# Mutants of a minibinder against the PLK4 POLO box domain

The starting design was an 86-residue helical minibinder that lay with its second helix against the POLO box domain of the serine/threonine-protein kinase PLK4 from Aedes aegypti. All structures and outcomes described here were predicted computationally, and none was tested experimentally.

Target sequence: AMKKCTIAGVGTAVQLSQGVVQVQFLDGATLSLIPIEQGGGVTFSPAVGSPLQHYSTQDNDALLPASLREKIGQMPAILRELNA

Starting design: MNYDFEAIAAGFPGISWVQRLANENAGIAIANALLEDPEIAKRKVKIALEKIKDDEARELFKAYAVAFLREQENPDEDFIKFVESQ

Modelled complex:
Amino acid sequence: AMKKCTIAGVGTAVQLSQGVVQVQFLDGATLSLIPIEQGGGVTFSPAVGSPLQHYSTQDNDALLPASLREKIGQMPAILRELNA
Amino acid sequence: MNYDFEAIAAGFPGISWVQRLANENAGIAIANALLEDPEIAKRKVKIALEKIKDDEARELFKAYAVAFLREQENPDEDFIKFVESQ
């Protein structure tokens, strides 16, 4: 079943039926977390209107933009709320 | 969230942030699947281990999954042993 939560000061998260977790952040960024069964990875847009970029589980952390690293740091708490 | 995933990940310093996040999500999904159907949960464990190619990343996945399972209200020790044996 699809799950949804809103985290004050952060944004809104949903888990879609295929297992993708999508987060719409209040600052306009978006992040989709791909389940391991589909290869894992993230797709990320840093702002409204910005194109989506894909980052692999194999990418070195140095390749991740600072805005993405910030959002990844928030993801453990978001996942906890979504699955509470 | 007070299960100490940063401490667990510290034992695996070569694993990327994207891989760590994917592993965490997989462990949560396995714990949730176990509440519904143990056979689905077993299948998710096997698929995750097939998809994760790096040995250290596979060990981190198992460590996260076991941590989530131990935090459940009534942990399934047999399923935990299953995960650890993989």
């Amino acid at each position: 079943a699809m799950k949804k939560c809103t985290i004050a000061g952060v944004g809104t998260a949903v888990q879609l039926s295929q297992g993708v977790v999508q987060v719409q952040f209040l600052d306009g960024a978006t992040l989709s977390l791909i389940p391991i069964e589909q290869g894992g990875g993230v797709t990320f847009s840093p702002a409204v209107g910005s194109p989506l970029q894909h980052y692999s589980t194999q990418d070195n952390d140095a390749l991740l933009p600072a805005s993405l690293r910030e959002k990844i740091g928030q993801m453990p708490a978001i996942l906890r709320e979504l699955n509470a | 969230m007070n299960y100490d995933f940063e401490a667990i990940a510290a034992g695996f310093p070569g694993i990327s942030w994207v891989q760590r996040l994917a592993n965490e999500n997989a462990g949560i999904a396995i714990a949730n699947a176990l509440l519904e159907d143990p056979e689905i949960a077993k299948r998710k464990v096997k698929i995750a281990l097939e998809k994760i190619k790096d040995d250290e990343a596979r060990e981190l996945f198992k460590a996260y999954a076991v941590a989530f399972l131990r935090e459940q209200e009534n942990p399934d020790e047999d399923f935990i042993k299953f995960v650890e044996s993989q």

Along helix 2, binder W17 contacted target D61, R69 and I72, while binder V18 sat against target G41, S56, T57 and L64. Binder L21 occupied a hydrophobic patch formed by target L33, I72 and M75. From helix 3, binder K44 formed a salt bridge with target E37.

## F68E

The F68E mutant ranked better than the starting design and became the parent sequence. In helix 4, phenylalanine had made no stable target contact, whereas glutamate just reached target R80. Binder E24 lost its contact with target L79. An acidic side chain near arginine may have supplied favorable electrostatics.

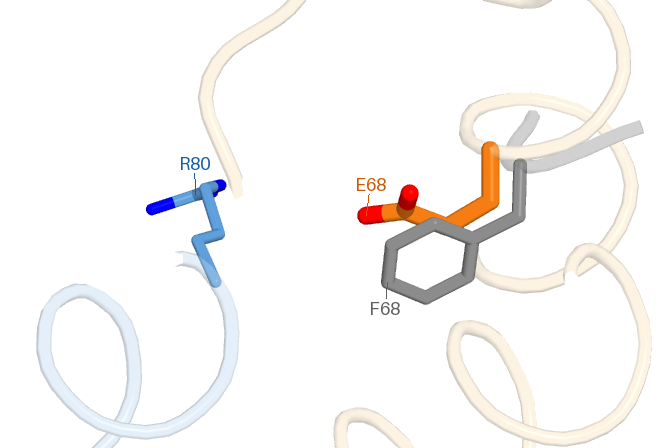
F68E beside target R80, with the old side chain in gray, the new one in orange and the target in blue. Only one of the repeated predictions is pictured each time, with dashes for its possible hydrogen bonds; some don't hold up in repeat predictions, and the text doesn't count them.

## V18I/N25A

V18I/N25A underperformed the parent sequence in silico and was dropped. In helix 2, isoleucine kept the valine's contacts and added target Y55. Alanine retained target L33 but exchanged L79 for P35, and binder N32 lost its hydrogen bond to target N83. Shortening residue 25 may have loosened this end of the helix, although neither mutation was tested alone.

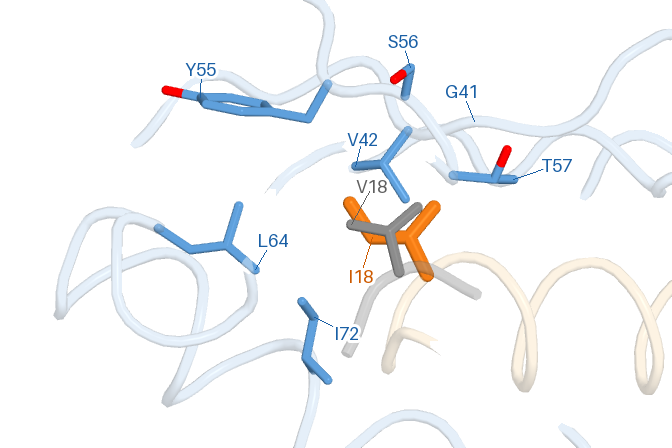
V18I among target V42, Y55, S56, T57 and L64.

## W17L/A29Q

Predicted affinity increased slightly with W17L/A29Q, and both helix 2 mutations entered the parent sequence. Leucine preserved the tryptophan's contacts, including the backbone hydrogen bond to target D61, and added target L64. Where alanine had made no lasting contact, glutamine hydrogen-bonded to target Q15 and N83, suggesting that its longer, polar side chain suited this site.

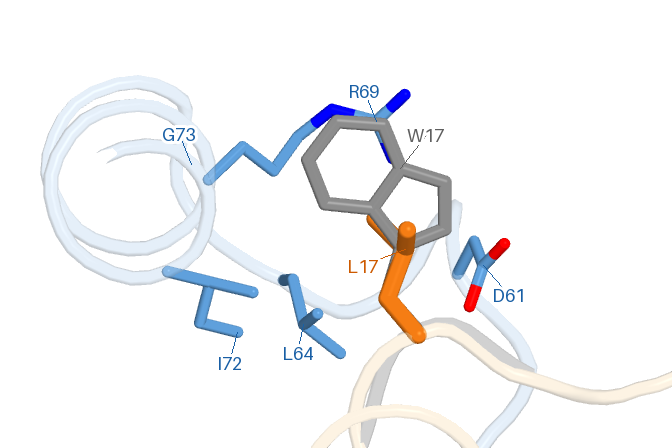
W17L with target D61, L64, R69 and I72.

## A7G

A7G left the ranking essentially unchanged and was not kept. Neither residue at this helix 1 position engaged the target, and a new hydrogen bond from binder N2 to target R80 brought no evident benefit.

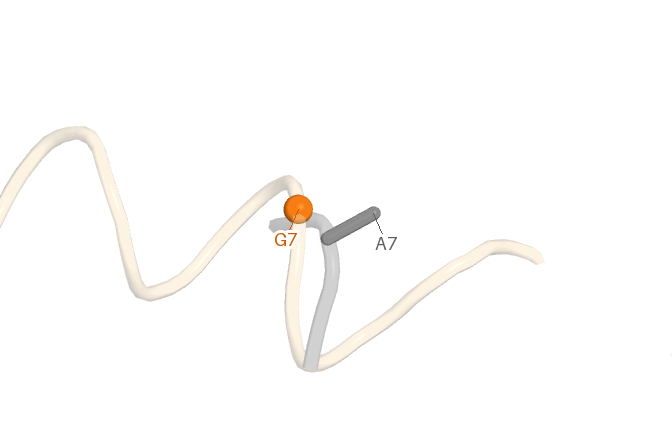
A7G, with no target residue near enough to be shown.

## L17K/K51F

With L17K/K51F, predicted affinity held about level, and the parent sequence stayed. Lysine kept the backbone hydrogen bond to target D61 but lost the hydrophobic L64 and I72. In helix 3, phenylalanine lay against target I36 and E37 as before, although binder K44 and I47 released that glutamate. Gains elsewhere, including a salt bridge from binder E24 to target R80, may have compensated.

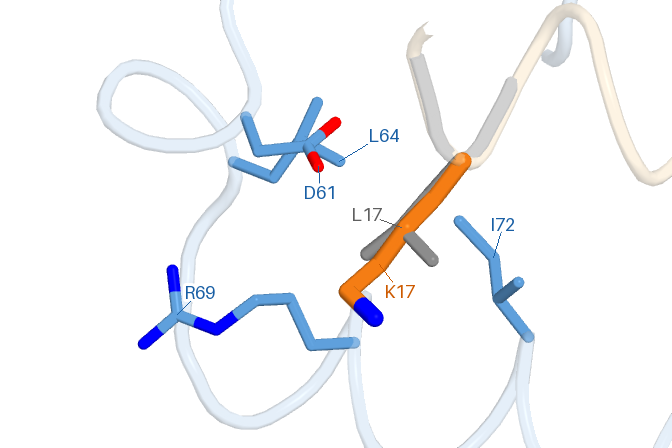
L17K with target D61, L64, R69 and I72.

## V18Y/I47N

The modelled interface deteriorated with V18Y/I47N, which was set aside. Tyrosine gave up target G41, T57 and L64 and reached other target residues, including Y55, D59 and D61. In helix 3, asparagine only grazed target E37, against which isoleucine had packed. Either an oversized ring at position 18 or the reduced packing at 47 could have been responsible.

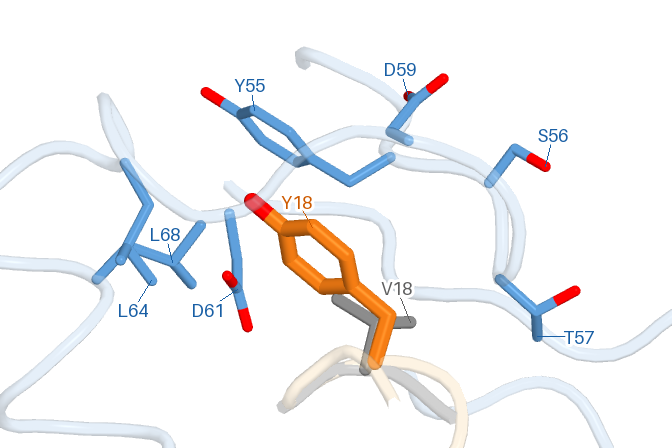
V18Y among target Y55, S56, D59, D61 and L68.

## V18I/N25S

V18I/N25S ranked alongside the parent sequence and was not adopted. Isoleucine again added target Y55, while serine lost target L33 but kept L79. Retaining that contact or a polar group might explain why serine was tolerated better than alanine, but the two mutants had different parent sequences.

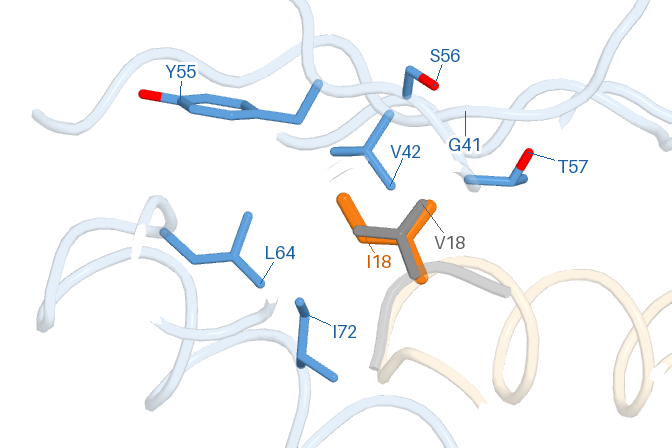
V18I with target G41, V42, Y55, T57 and L64.

## L17W

The reversion L17W made no appreciable difference to predicted affinity, so leucine remained. Tryptophan covered the same target residues and added a hydrogen bond to target D61. Because this mutant retained Q29, it pointed to A29Q as the likely source of the earlier slight gain.

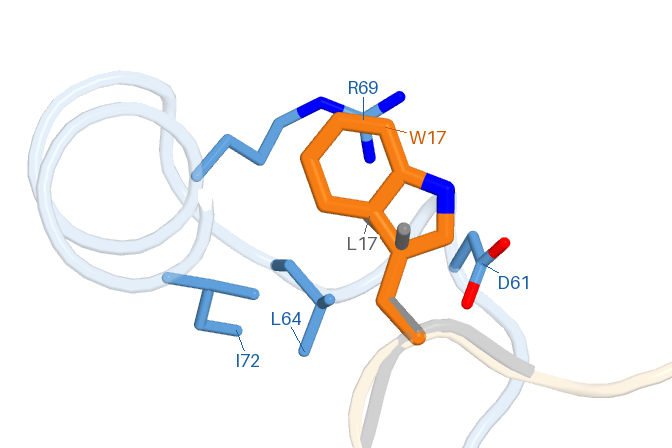
L17W with target D61, L64, R69 and I72.

## Y3H/L21Y/A26M

Y3H/L21Y/A26M ranked far worse and was discarded. In helix 1, histidine lost a marginal contact with target R80. In helix 2, tyrosine added target P76 and methionine added target E37, but binder Q29 lost its hydrogen bond to target N83. A bulky, hydroxyl-bearing ring may have fitted poorly in the hydrophobic patch, though its effect was not isolated.

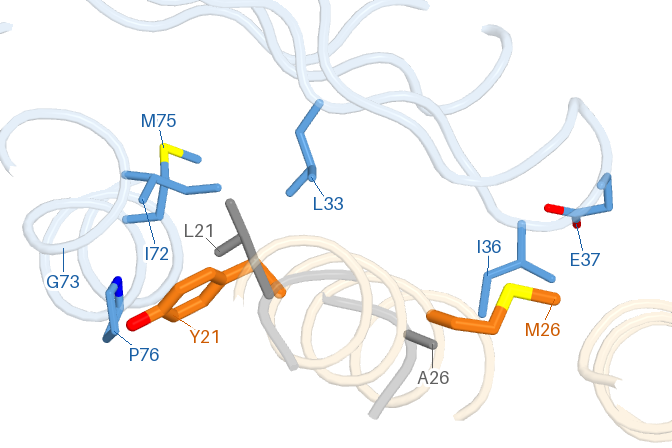
L21Y and A26M with target L33, I36, E37, I72, M75 and P76.

## R58K

R58K performed like the parent sequence in silico and was not carried forward. The exchange conserved a positive charge in helix 4, and neither side chain made a persistent target contact.

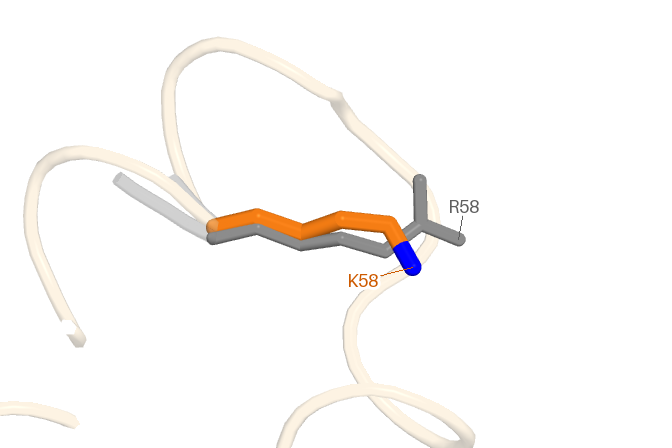
R58K, with no target residue close enough to appear.

## F5M/L21I

The ranking scarcely moved with F5M/L21I, leaving the parent sequence in place. In helix 1, phenylalanine had rested on target P76 and R80, whereas methionine only brushed the arginine. Isoleucine held target L33, I72 and M75 and added P76 and L79, consistent with this patch accepting another aliphatic residue of the same size.

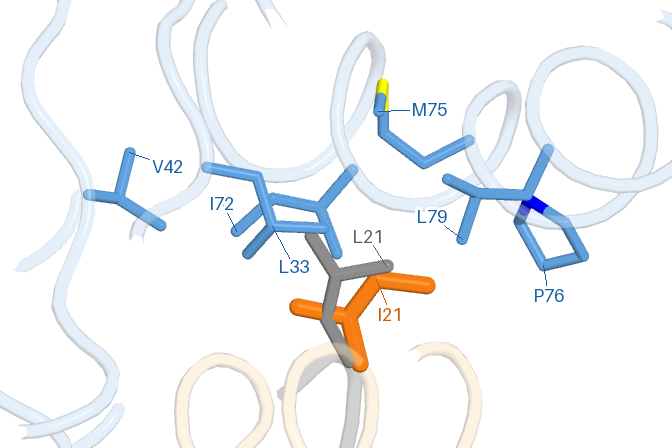
L21I among target L33, I72, M75, P76 and L79.

## S16Y/L21F/A48V

Predicted affinity decreased sharply with S16Y/L21F/A48V, which was rejected. Previously, binder loop residue S16 had hydrogen-bonded to the backbone of target T57, binder L21 had filled the hydrophobic patch, and A48 in helix 3 had lightly touched target I36. The mutant could not be placed reliably on the target, so no new contacts explained the result. Each mutation added bulk, making crowding a possible cause.

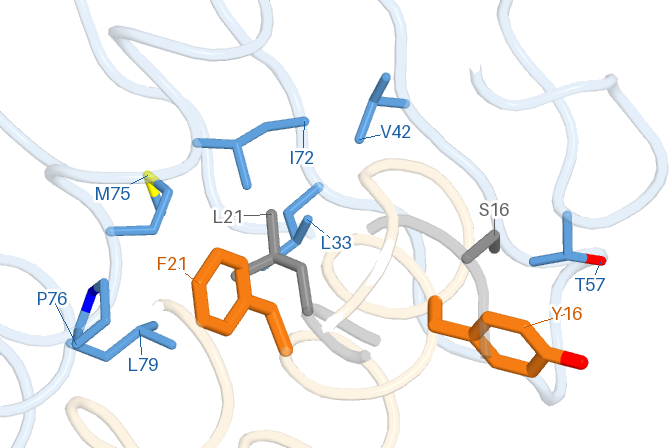
L21F and S16Y with target L33, T57, I72 and M75.

## L17W/N25L/Q29F

L17W/N25L/Q29F underperformed by a wide margin in silico and was not retained. Tryptophan lost target L64 and R69, while leucine added target V21. Phenylalanine lay against target Q15 but could not reproduce the glutamine's hydrogen bonds to Q15 and N83. Since L17W alone had been neutral, replacing one or both amides with hydrophobic groups was the likelier cause.

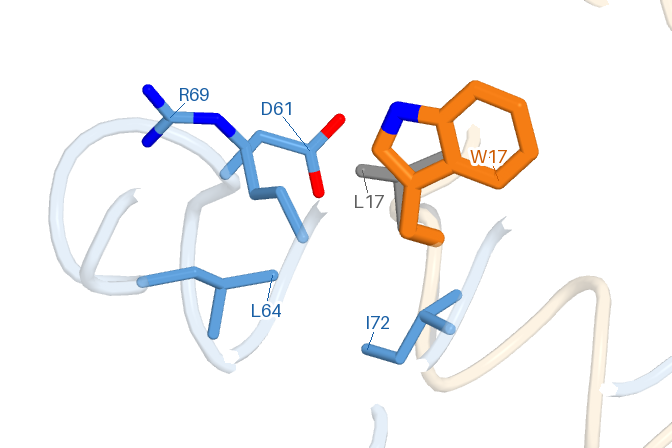
L17W beside target D61, L64, R69 and I72.

## N23V/I28T/K51Y

With N23V/I28T/K51Y, the modelled interface deteriorated markedly, and the parent sequence was kept. Residue 23 still only skimmed target I36, and tyrosine retained the lysine's contacts with target I36 and E37. In helix 2, threonine replaced packing against target L79 and N83 with a backbone hydrogen bond to the latter. Binder N25 also lost target L79, and binder Q29 lost its bond to target Q15. Reduced hydrophobic cover around position 28 was a plausible but untested explanation.

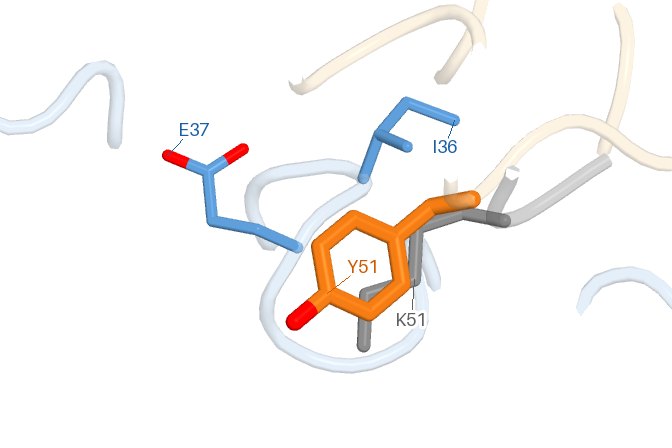
K51Y with target I36 and E37.

## M1N/V18I/E24F

M1N/V18I/E24F outperformed the parent sequence in silico and replaced it. Residue 1 remained off the interface, and isoleucine again added target Y55. Where glutamate had scarcely reached target P76 from helix 2, phenylalanine packed against P76, L79 and R80. Binder R20 also gained a salt bridge with target D61. Aromatic cover of the target's proline and leucine may have driven the gain, but the mutations were not separated.

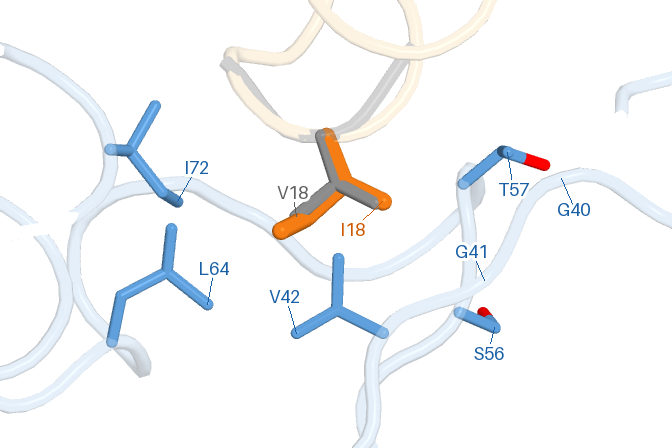
V18I among target G41, V42, S56, T57 and L64.

## M1N/W17L/V18I/E24F/A29Q/F68E

The best design overall combined these mutations and ranked far better than the start. Its interface was predicted with confidence and included a salt bridge between binder E68 and target R80.

Final design: NNYDFEAIAAGFPGISLIQRLANFNAGIQIANALLEDPEIAKRKVKIALEKIKDDEARELFKAYAVAELREQENPDEDFIKFVESQ

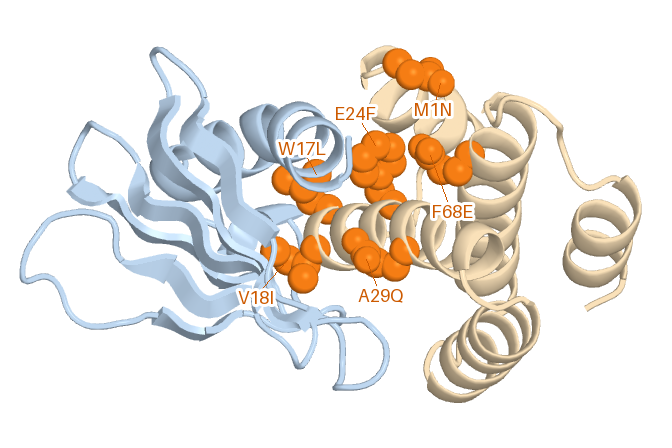
The final complex, with the target in pale blue, the binder in pale orange and the side chains that differ from the start as orange spheres.

The predictions favored an interface carried by binder helix 2, with medium-sized aliphatic residues at 18, against target V42 and L64, and at 21, against target L33, I72 and M75. Binder F24 and I28 extended this hydrophobic face over target P76 and L79. Binder position 17 was permissive, keeping its backbone hydrogen bond with leucine, tryptophan or lysine.

Around this core, the predictions favored polar residues: serine at binder position 16, asparagine or serine at 25, and amides at 29 and 32 for target Q15 and N83. Binder R20, K44 and E68 complemented the charges of target D61, E37 and R80. The changes to avoid, all inferred from combined mutations, were aromatic rings at binder positions 18, 21 or 29, alanine or leucine at 25, and threonine at 28.